Scientist: The target is a DUF2283 domain-containing protein from Thermoproteota: MSVKEYRVRDLDKVWFEYDKQNDILYINFGDSTEEADEEFLSENGDVAFRIKEGRIISIMIIGLSTKAGFTVL

The starting design is a nanobody: EVQLVESGGGVVQPGGSLRLSCAASGFTFSKKALYWYRQAAGIERELIAAIFGDGKGYYVDSVKGRFTISRDNSENTMYLQMNSLRAEDTGLYYCARNYGWGGSSARRRSGLYSWGQGTLVTVSS

Predicted complex (target, then binder):
Amino acid sequence: MSVKEYRVRDLDKVWFEYDKQNDILYINFGDSTEEADEEFLSENGDVAFRIKEGRIISIMIIGLSTKAGFTVL
Amino acid sequence: EVQLVESGGGVVQPGGSLRLSCAASGFTFSKKALYWYRQAAGIERELIAAIFGDGKGYYVDSVKGRFTISRDNSENTMYLQMNSLRAEDTGLYYCARNYGWGGSSARRRSGLYSWGQGTLVTVSS
């Protein structure tokens, strides 16, 4: 099974946003206003990707507190 | 222009079922994620389910096992099948498309989301 390869740009402009209500960590590259061409969920259902012209522009980590072992208040 | 139109809401008894529809237009529907949110009186809209471009669904714990999200790309329509409805499921249900992912109120206020007008679901005996 082949793995689709995606590029990353603007690694020096990575920033994070945590959605406390939904326990989701967003990892964004660049200014985050680009419209994705494609959005898909990993096979395990715990990571999602936003893709623009073959580049990853956002990553969503679902269930962050469970993965990291902390309690969100 | 992006348009999202919800339908299928109504009044049902506890334990009942409803199927909501979200007709979408004004953007390329396939490969993109779409979302169902709900809003009870006096509460901010909450995410309840998402469907991704590959057809996989994500559900918050309170609806997992009871709700099923699906899409028909040929009809530009997303669905939410709601089973085993409870009183706490009462609310205004919105479909949403966001142009960027973000959970912060700043991103929601920046207009990265497109919303329908909502369809009302009332679960009462």

How does it sit, numbering each chain sequentially rather than by an antibody scheme?

Colleague: All structures and outcomes here are computed predictions, untested by experiment. The binder's Lys31, Ala33 and Gly53 hydrogen-bond through their backbones to Glu39 on a target strand, and its Phe52 packs alongside. In the CDR3 loop, Trp101 rests against target Tyr26, Ala48 and Met60. Binder Lys32 and Arg97 form salt bridges with target Glu35.

Scientist: What does mutating the binder's glycine 103 to histidine do? The glycine grazes target Glu17, Asp19 and Tyr26.

Colleague: The design scores above the start, so the mutation is kept. The backbone of His103 hydrogen-bonds to target Glu17, and binder Tyr58 gains contact with target Ile24. The benefit may come from how the loop settles, more than from the histidine ring.

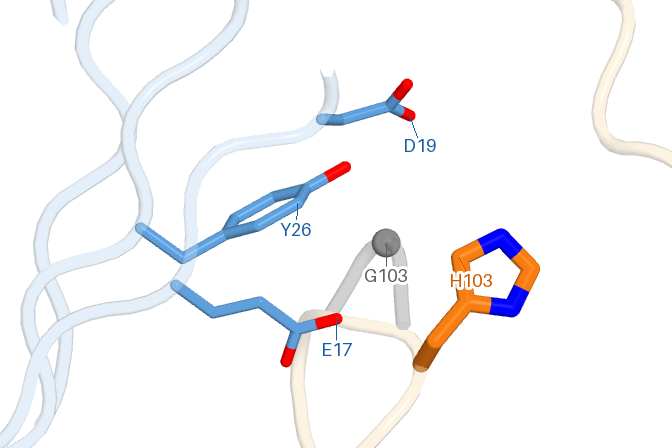
Glycine 103 (old, gray) to histidine (new, orange), with target Glu17, Asp19 and Tyr26 in blue. These views use one predicted model apiece and draw its polar contacts as dashes; only those that persist from model to model count as bonds in the text.

Scientist: What about lysine 56 to tyrosine, tyrosine 99 to histidine, serine 104 to phenylalanine and arginine 108 to tyrosine? On the target, the lysine touches Leu41, the tyrosine Glu35 and Arg50, the serine Trp15 and Glu17, and the arginine Trp15.

Colleague: Together they score level with the best design so far and are set aside. His99 hydrogen-bonds to target Glu35, while positions 104 and 108 leave target Trp15. Gains and losses may cancel.

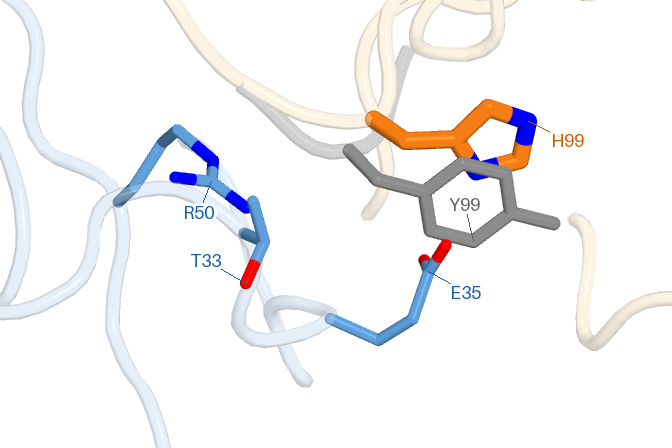
Tyrosine 99 to histidine, with target Thr33, Glu35 and Arg50.

Scientist: And lysine 32 to asparagine? The lysine pairs with target Glu35 and lies against Asp37.

Colleague: That scores below the best design so far. Asn32 hydrogen-bonds to the target's Glu39 and Ala36 backbone, but a neutral amide probably cannot replace a positive charge beside this acidic stretch.

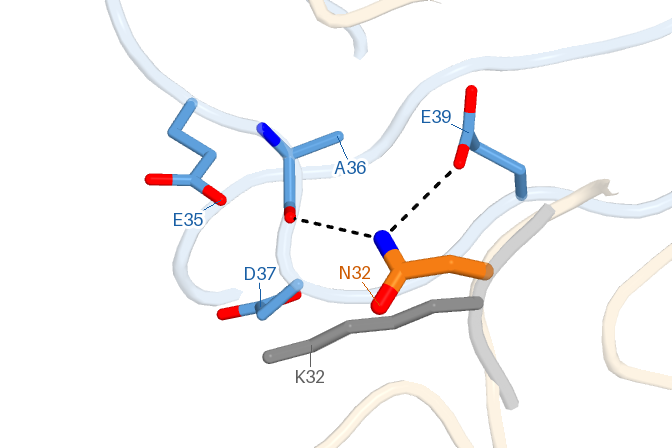
Lysine 32 to asparagine, with target Glu35, Ala36, Asp37 and Glu39.

Scientist: Binder Arg108 leans on target Trp15. How does arginine 108 to serine fare?

Colleague: It scores about the same, and arginine stays. Ser108 has no lasting target contact, and binder Arg97 loses its bridge to target Glu35, suggesting neither interaction is essential.

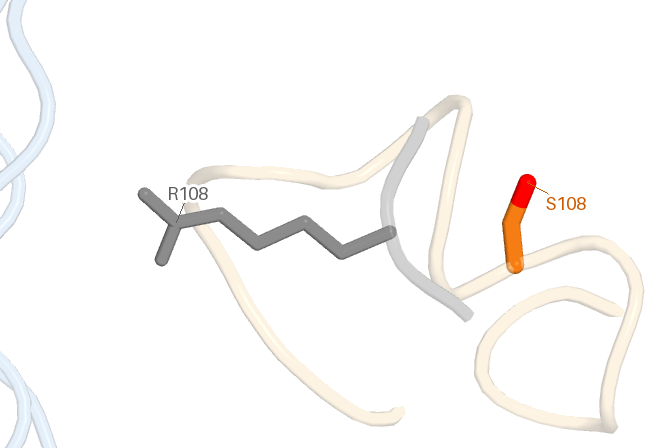
Arginine 108 to serine, with the old binder laid onto the new pose and no target residue near enough to draw.

Scientist: Suppose we combine lysine 31 to asparagine, lysine 32 to asparagine, tryptophan 101 to phenylalanine and serine 104 to arginine. On the target, the lysines meet the acidic stretch, the tryptophan a patch including Tyr26, Phe49 and Met60, and the serine Trp15 and Glu17.

Colleague: The combination scores below the best design so far. The salt bridge at 32 disappears, and the smaller Phe101 only skims the patch. Asn32 is unfavorable alone, but the other mutations' shares cannot be separated.

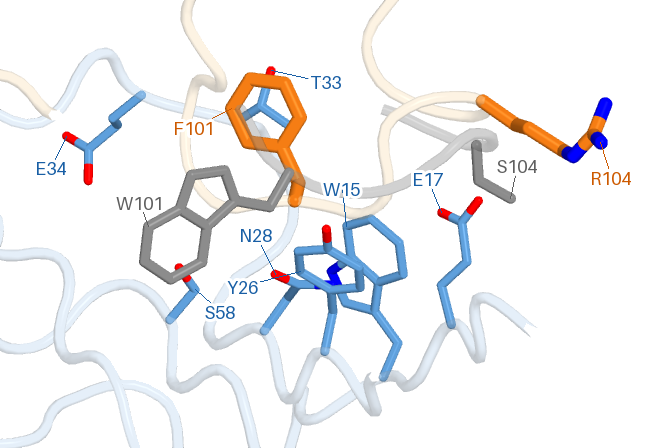
Tryptophan 101 to phenylalanine and serine 104 to arginine, with target residues including Trp15, Glu17 and Tyr26.

Scientist: At that same patch, what about tryptophan 101 to proline alone?

Colleague: It scores on a par with the best design so far, which keeps tryptophan. Pro101 packs only against target Tyr26, but the pose shifts, bringing binder Tyr37 to target Asn22 and binder Phe52 to target Ile62. Such rearrangements may offset the lost packing.

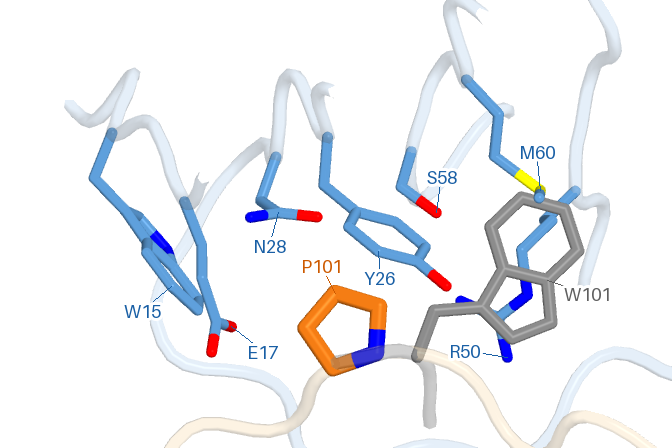
Tryptophan 101 to proline, with target residues including Tyr26, Arg50 and Met60.

Scientist: And serine 105 to leucine? The serine brushes target Trp15, Glu17, Asn28 and Ser32.

Colleague: There is no real change, so serine remains. Leu105 lies against target Trp15, but extra hydrophobic contact there seems to add little. Binder Arg97 again loses its bridge to target Glu35.

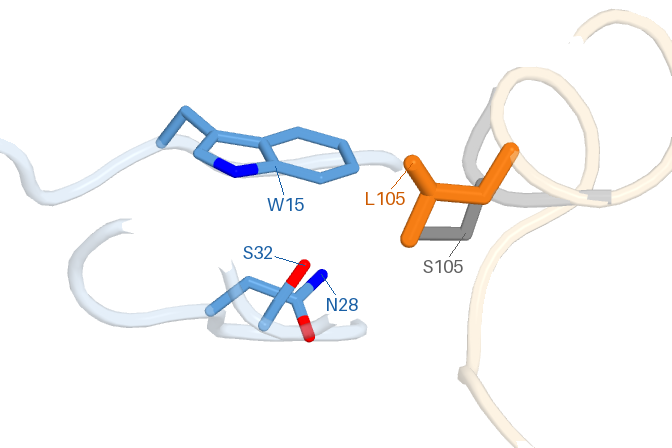
Serine 105 to leucine, with target Trp15, Asn28 and Ser32.

Scientist: In CDR2, Asp54 sits against target Phe40. What happens with aspartate 54 to asparagine?

Colleague: This scores above the best design so far and is carried forward. Asn54 keeps that contact and hydrogen-bonds to the backbone of target Leu41, while binder Lys56 reaches target Glu43. The amide can donate a hydrogen bond and removes a negative charge near an acidic surface, and either could help.

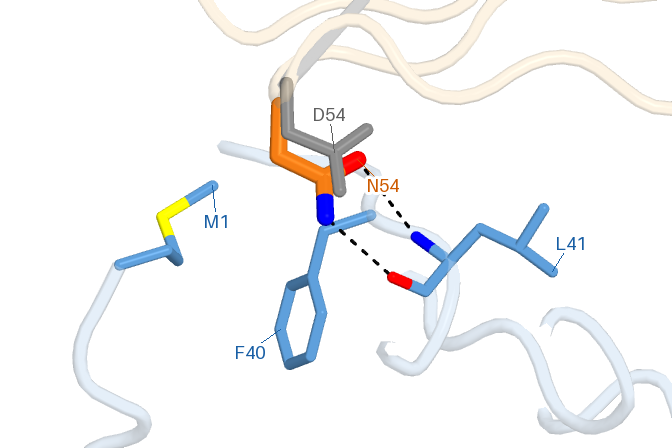
Aspartate 54 to asparagine, with target Met1, Phe40 and Leu41.

Scientist: What if we now return histidine 103 to glycine? Its backbone bonds to target Glu17.

Colleague: The two designs score alike, and histidine is retained. Gly103 makes the same bond here, so this background apparently needs no side chain to hold it.

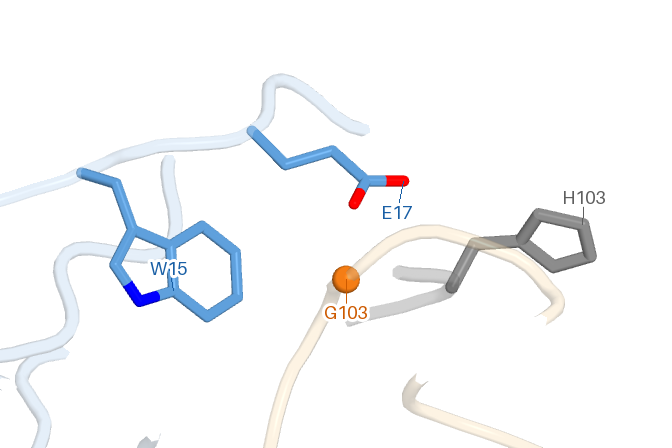
Histidine 103 to glycine, with target Trp15 and Glu17.

Scientist: How about arginine 97 to glycine? The arginine now bridges to target Glu35 and Glu39.

Colleague: The design scores below the best so far. Gly97 has no stable target contact, and binder Tyr99 loses its bond to target Arg50. New hydrogen bonds from binder Asn98 apparently fail to make up for the missing charge pairing.

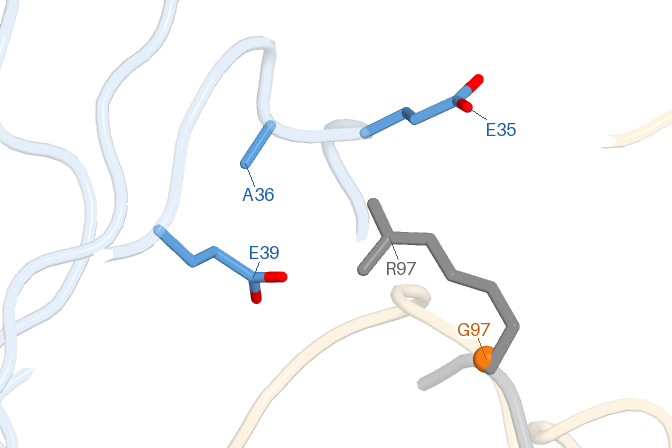
Arginine 97 to glycine, with target Glu35, Ala36 and Glu39.

Scientist: Consider lysine 31 to histidine, phenylalanine 52 to tryptophan, glycine 57 to valine and arginine 108 to leucine. On the target, the lysine meets Glu38 and Glu39, and the phenylalanine covers Glu39 through Leu41, Ala48 and Met60. The glycine grazes Leu41, and the arginine touches Trp15.

Colleague: That set scores below the best design so far. Trp52 keeps the same partners, but His31 leaves target Glu38, Leu108 leaves target Trp15, and binder Arg97 loses its bridge to target Glu39. These losses may contribute, though no single mutation can be blamed.

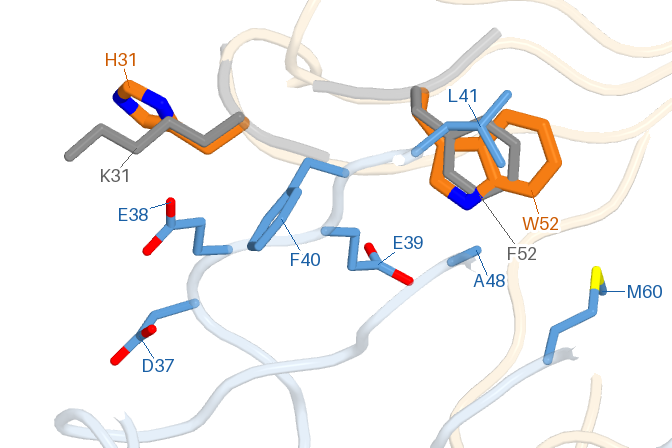
Phenylalanine 52 to tryptophan and lysine 31 to histidine, with target Asp37 through Leu41, Ala48 and Met60.

Scientist: What about asparagine 98 to arginine, histidine 103 to glycine, arginine 107 to tyrosine and tyrosine 113 to valine? The asparagine just reaches target Glu39, the histidine bonds to target Glu17, and the others have no regular target partner.

Colleague: This design scores above the best so far and replaces it. Arg98 hydrogen-bonds to target Tyr26, Gly103 preserves the backbone bond, and the backbone of binder Trp101 gains one to target Asn28. Tyr107 and Val113 remain off the interface. Arginine's longer reach plausibly helps, but its effect is not isolated.

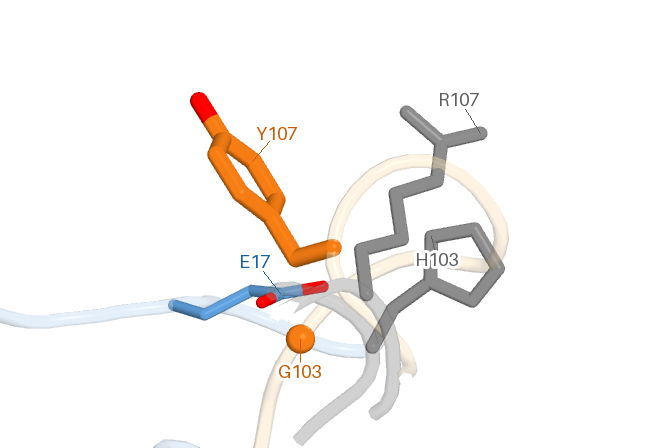
Histidine 103 to glycine and arginine 107 to tyrosine, with target Glu17.

Scientist: And phenylalanine 52 to asparagine, arginine 97 to histidine, tyrosine 99 to glutamine and glycine 100 to tyrosine? The phenylalanine covers the patch around target Leu41, the arginine pairs with target Glu39, and the others meet target Arg50.

Colleague: It scores far below the best design so far. No reliable pose emerges, so contacts cannot explain it. Removing aromatic packing and a salt bridge together is one possible cause.

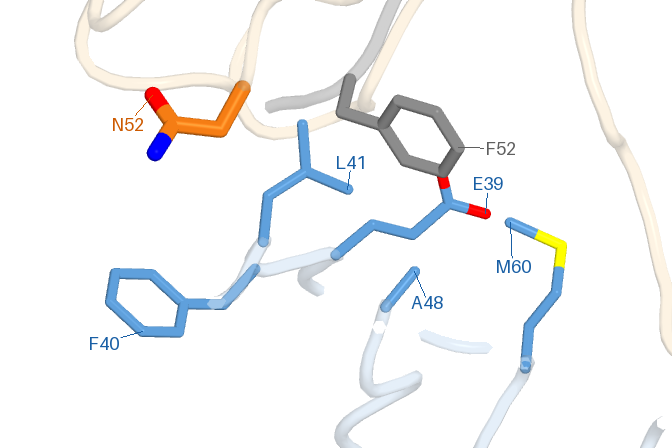
Phenylalanine 52 to asparagine, with target Glu39, Phe40, Leu41, Ala48 and Met60.

Scientist: Binder Trp101 now spans target Tyr26, Glu39, Ala48 through Arg50 and Ser58 through Met60. What does tryptophan 101 to methionine do?

Colleague: Methionine scores below tryptophan. Met101 settles elsewhere, against target Trp15, Asn28, Phe29, Ser32 and Ile57. A slender, flexible chain probably cannot cover the original patch as the broad ring does.

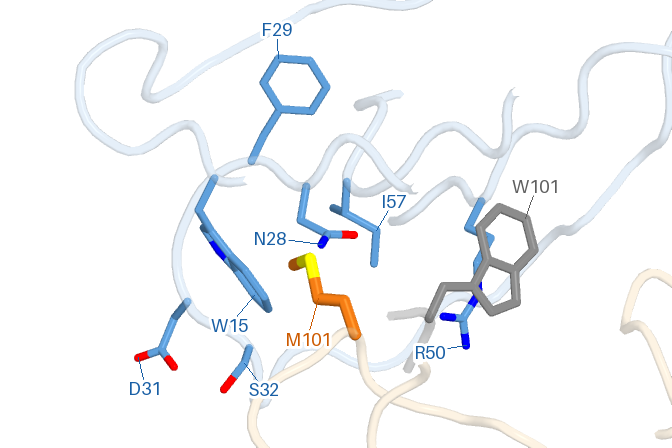
Tryptophan 101 to methionine, with target residues including Trp15, Phe29, Ser32 and Ile57.

Scientist: Take tyrosine 99 to glutamate, glycine 100 to serine, tryptophan 101 to isoleucine and leucine 112 to glutamate. The first two meet target Arg50, the tryptophan covers its patch, and the leucine has no persistent target contact.

Colleague: The result is below the best design so far. Ser100 takes over the backbone bond to target Arg50, and Ile101 moves to target Ser32, Glu34 and Ile57. Lost ring packing and added negative charge may both count against it.

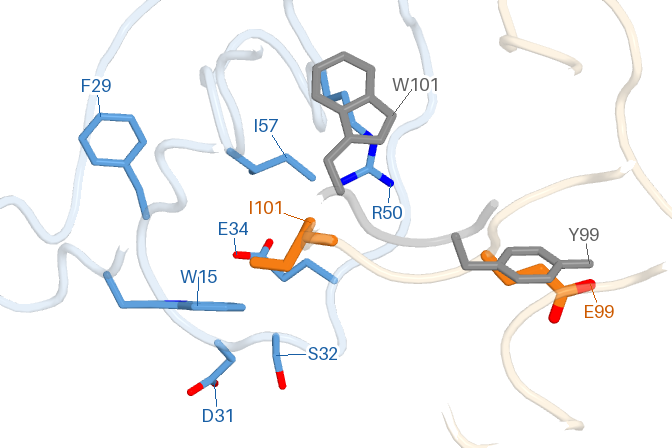
Tryptophan 101 to isoleucine and tyrosine 99 to glutamate, with the old binder laid onto the new pose near target Ser32, Glu34, Arg50 and Ile57.

Scientist: How does lysine 56 to arginine fare? The lysine lies along target Leu41, Ser42 and Glu43, forming a salt bridge with the glutamate.

Colleague: It scores about even, so lysine stays. Arg56 keeps the packing and exchanges the salt bridge for a hydrogen bond to the backbone of target Leu41, apparently an equal trade.

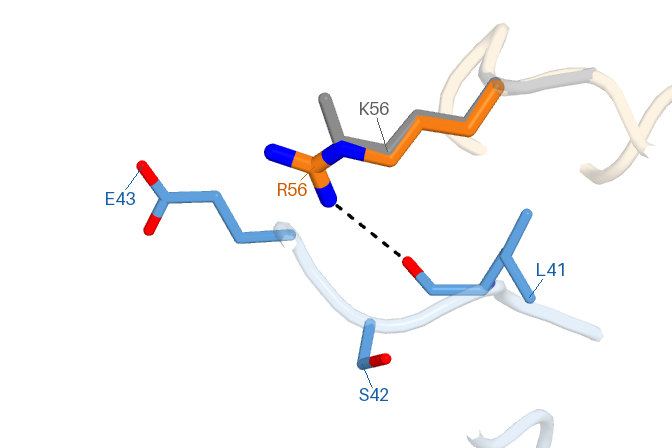
Lysine 56 to arginine, with target Leu41, Ser42 and Glu43.

Scientist: Which design is best overall?

Colleague: The one carrying aspartate 54 to asparagine, asparagine 98 to arginine, arginine 107 to tyrosine and tyrosine 113 to valine, with glycine restored at 103. It scores far above the start, and its interface is predicted with moderate confidence. Its sequence is: EVQLVESGGGVVQPGGSLRLSCAASGFTFSKKALYWYRQAAGIERELIAAIFGNGKGYYVDSVKGRFTISRDNSENTMYLQMNSLRAEDTGLYYCARRYGWGGSSAYRRSGLVSWGQGTLVTVSS

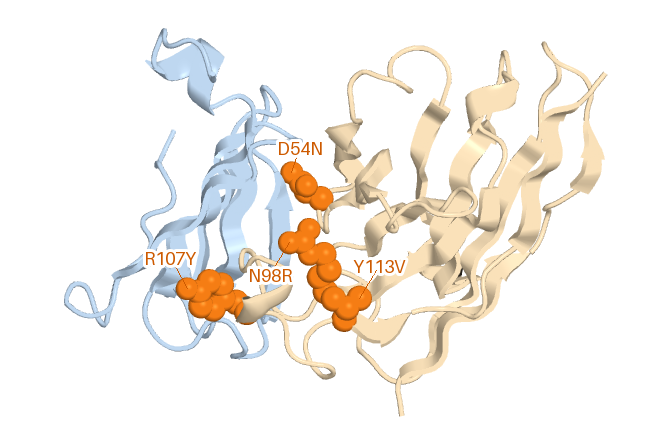
The final complex, with the target pale blue, the binder pale orange and side chains that differ from the start as orange spheres.

Scientist: So what does this target want from a binder?

Colleague: The predictions favor aromatic packing from binder Phe52 and Trp101 on the target's strands, with Tyr58 alongside. They favor positive side chains at binder positions 32 and 97, facing target Glu35 and Glu39, and a neutral amide at 54. Lysine and arginine serve equally at 56, and arginine may help at 98. Backbone hydrogen bonds to target Glu39 and Glu17 frame the site, while packing against target Trp15 seems optional.

The predictions argue against removing the charge at 32 or 97, placing an acid at 54, or giving up Phe52 and Arg97 together. Smaller residues at 101 are also best avoided, since only proline holds level, and it does so in a shifted pose.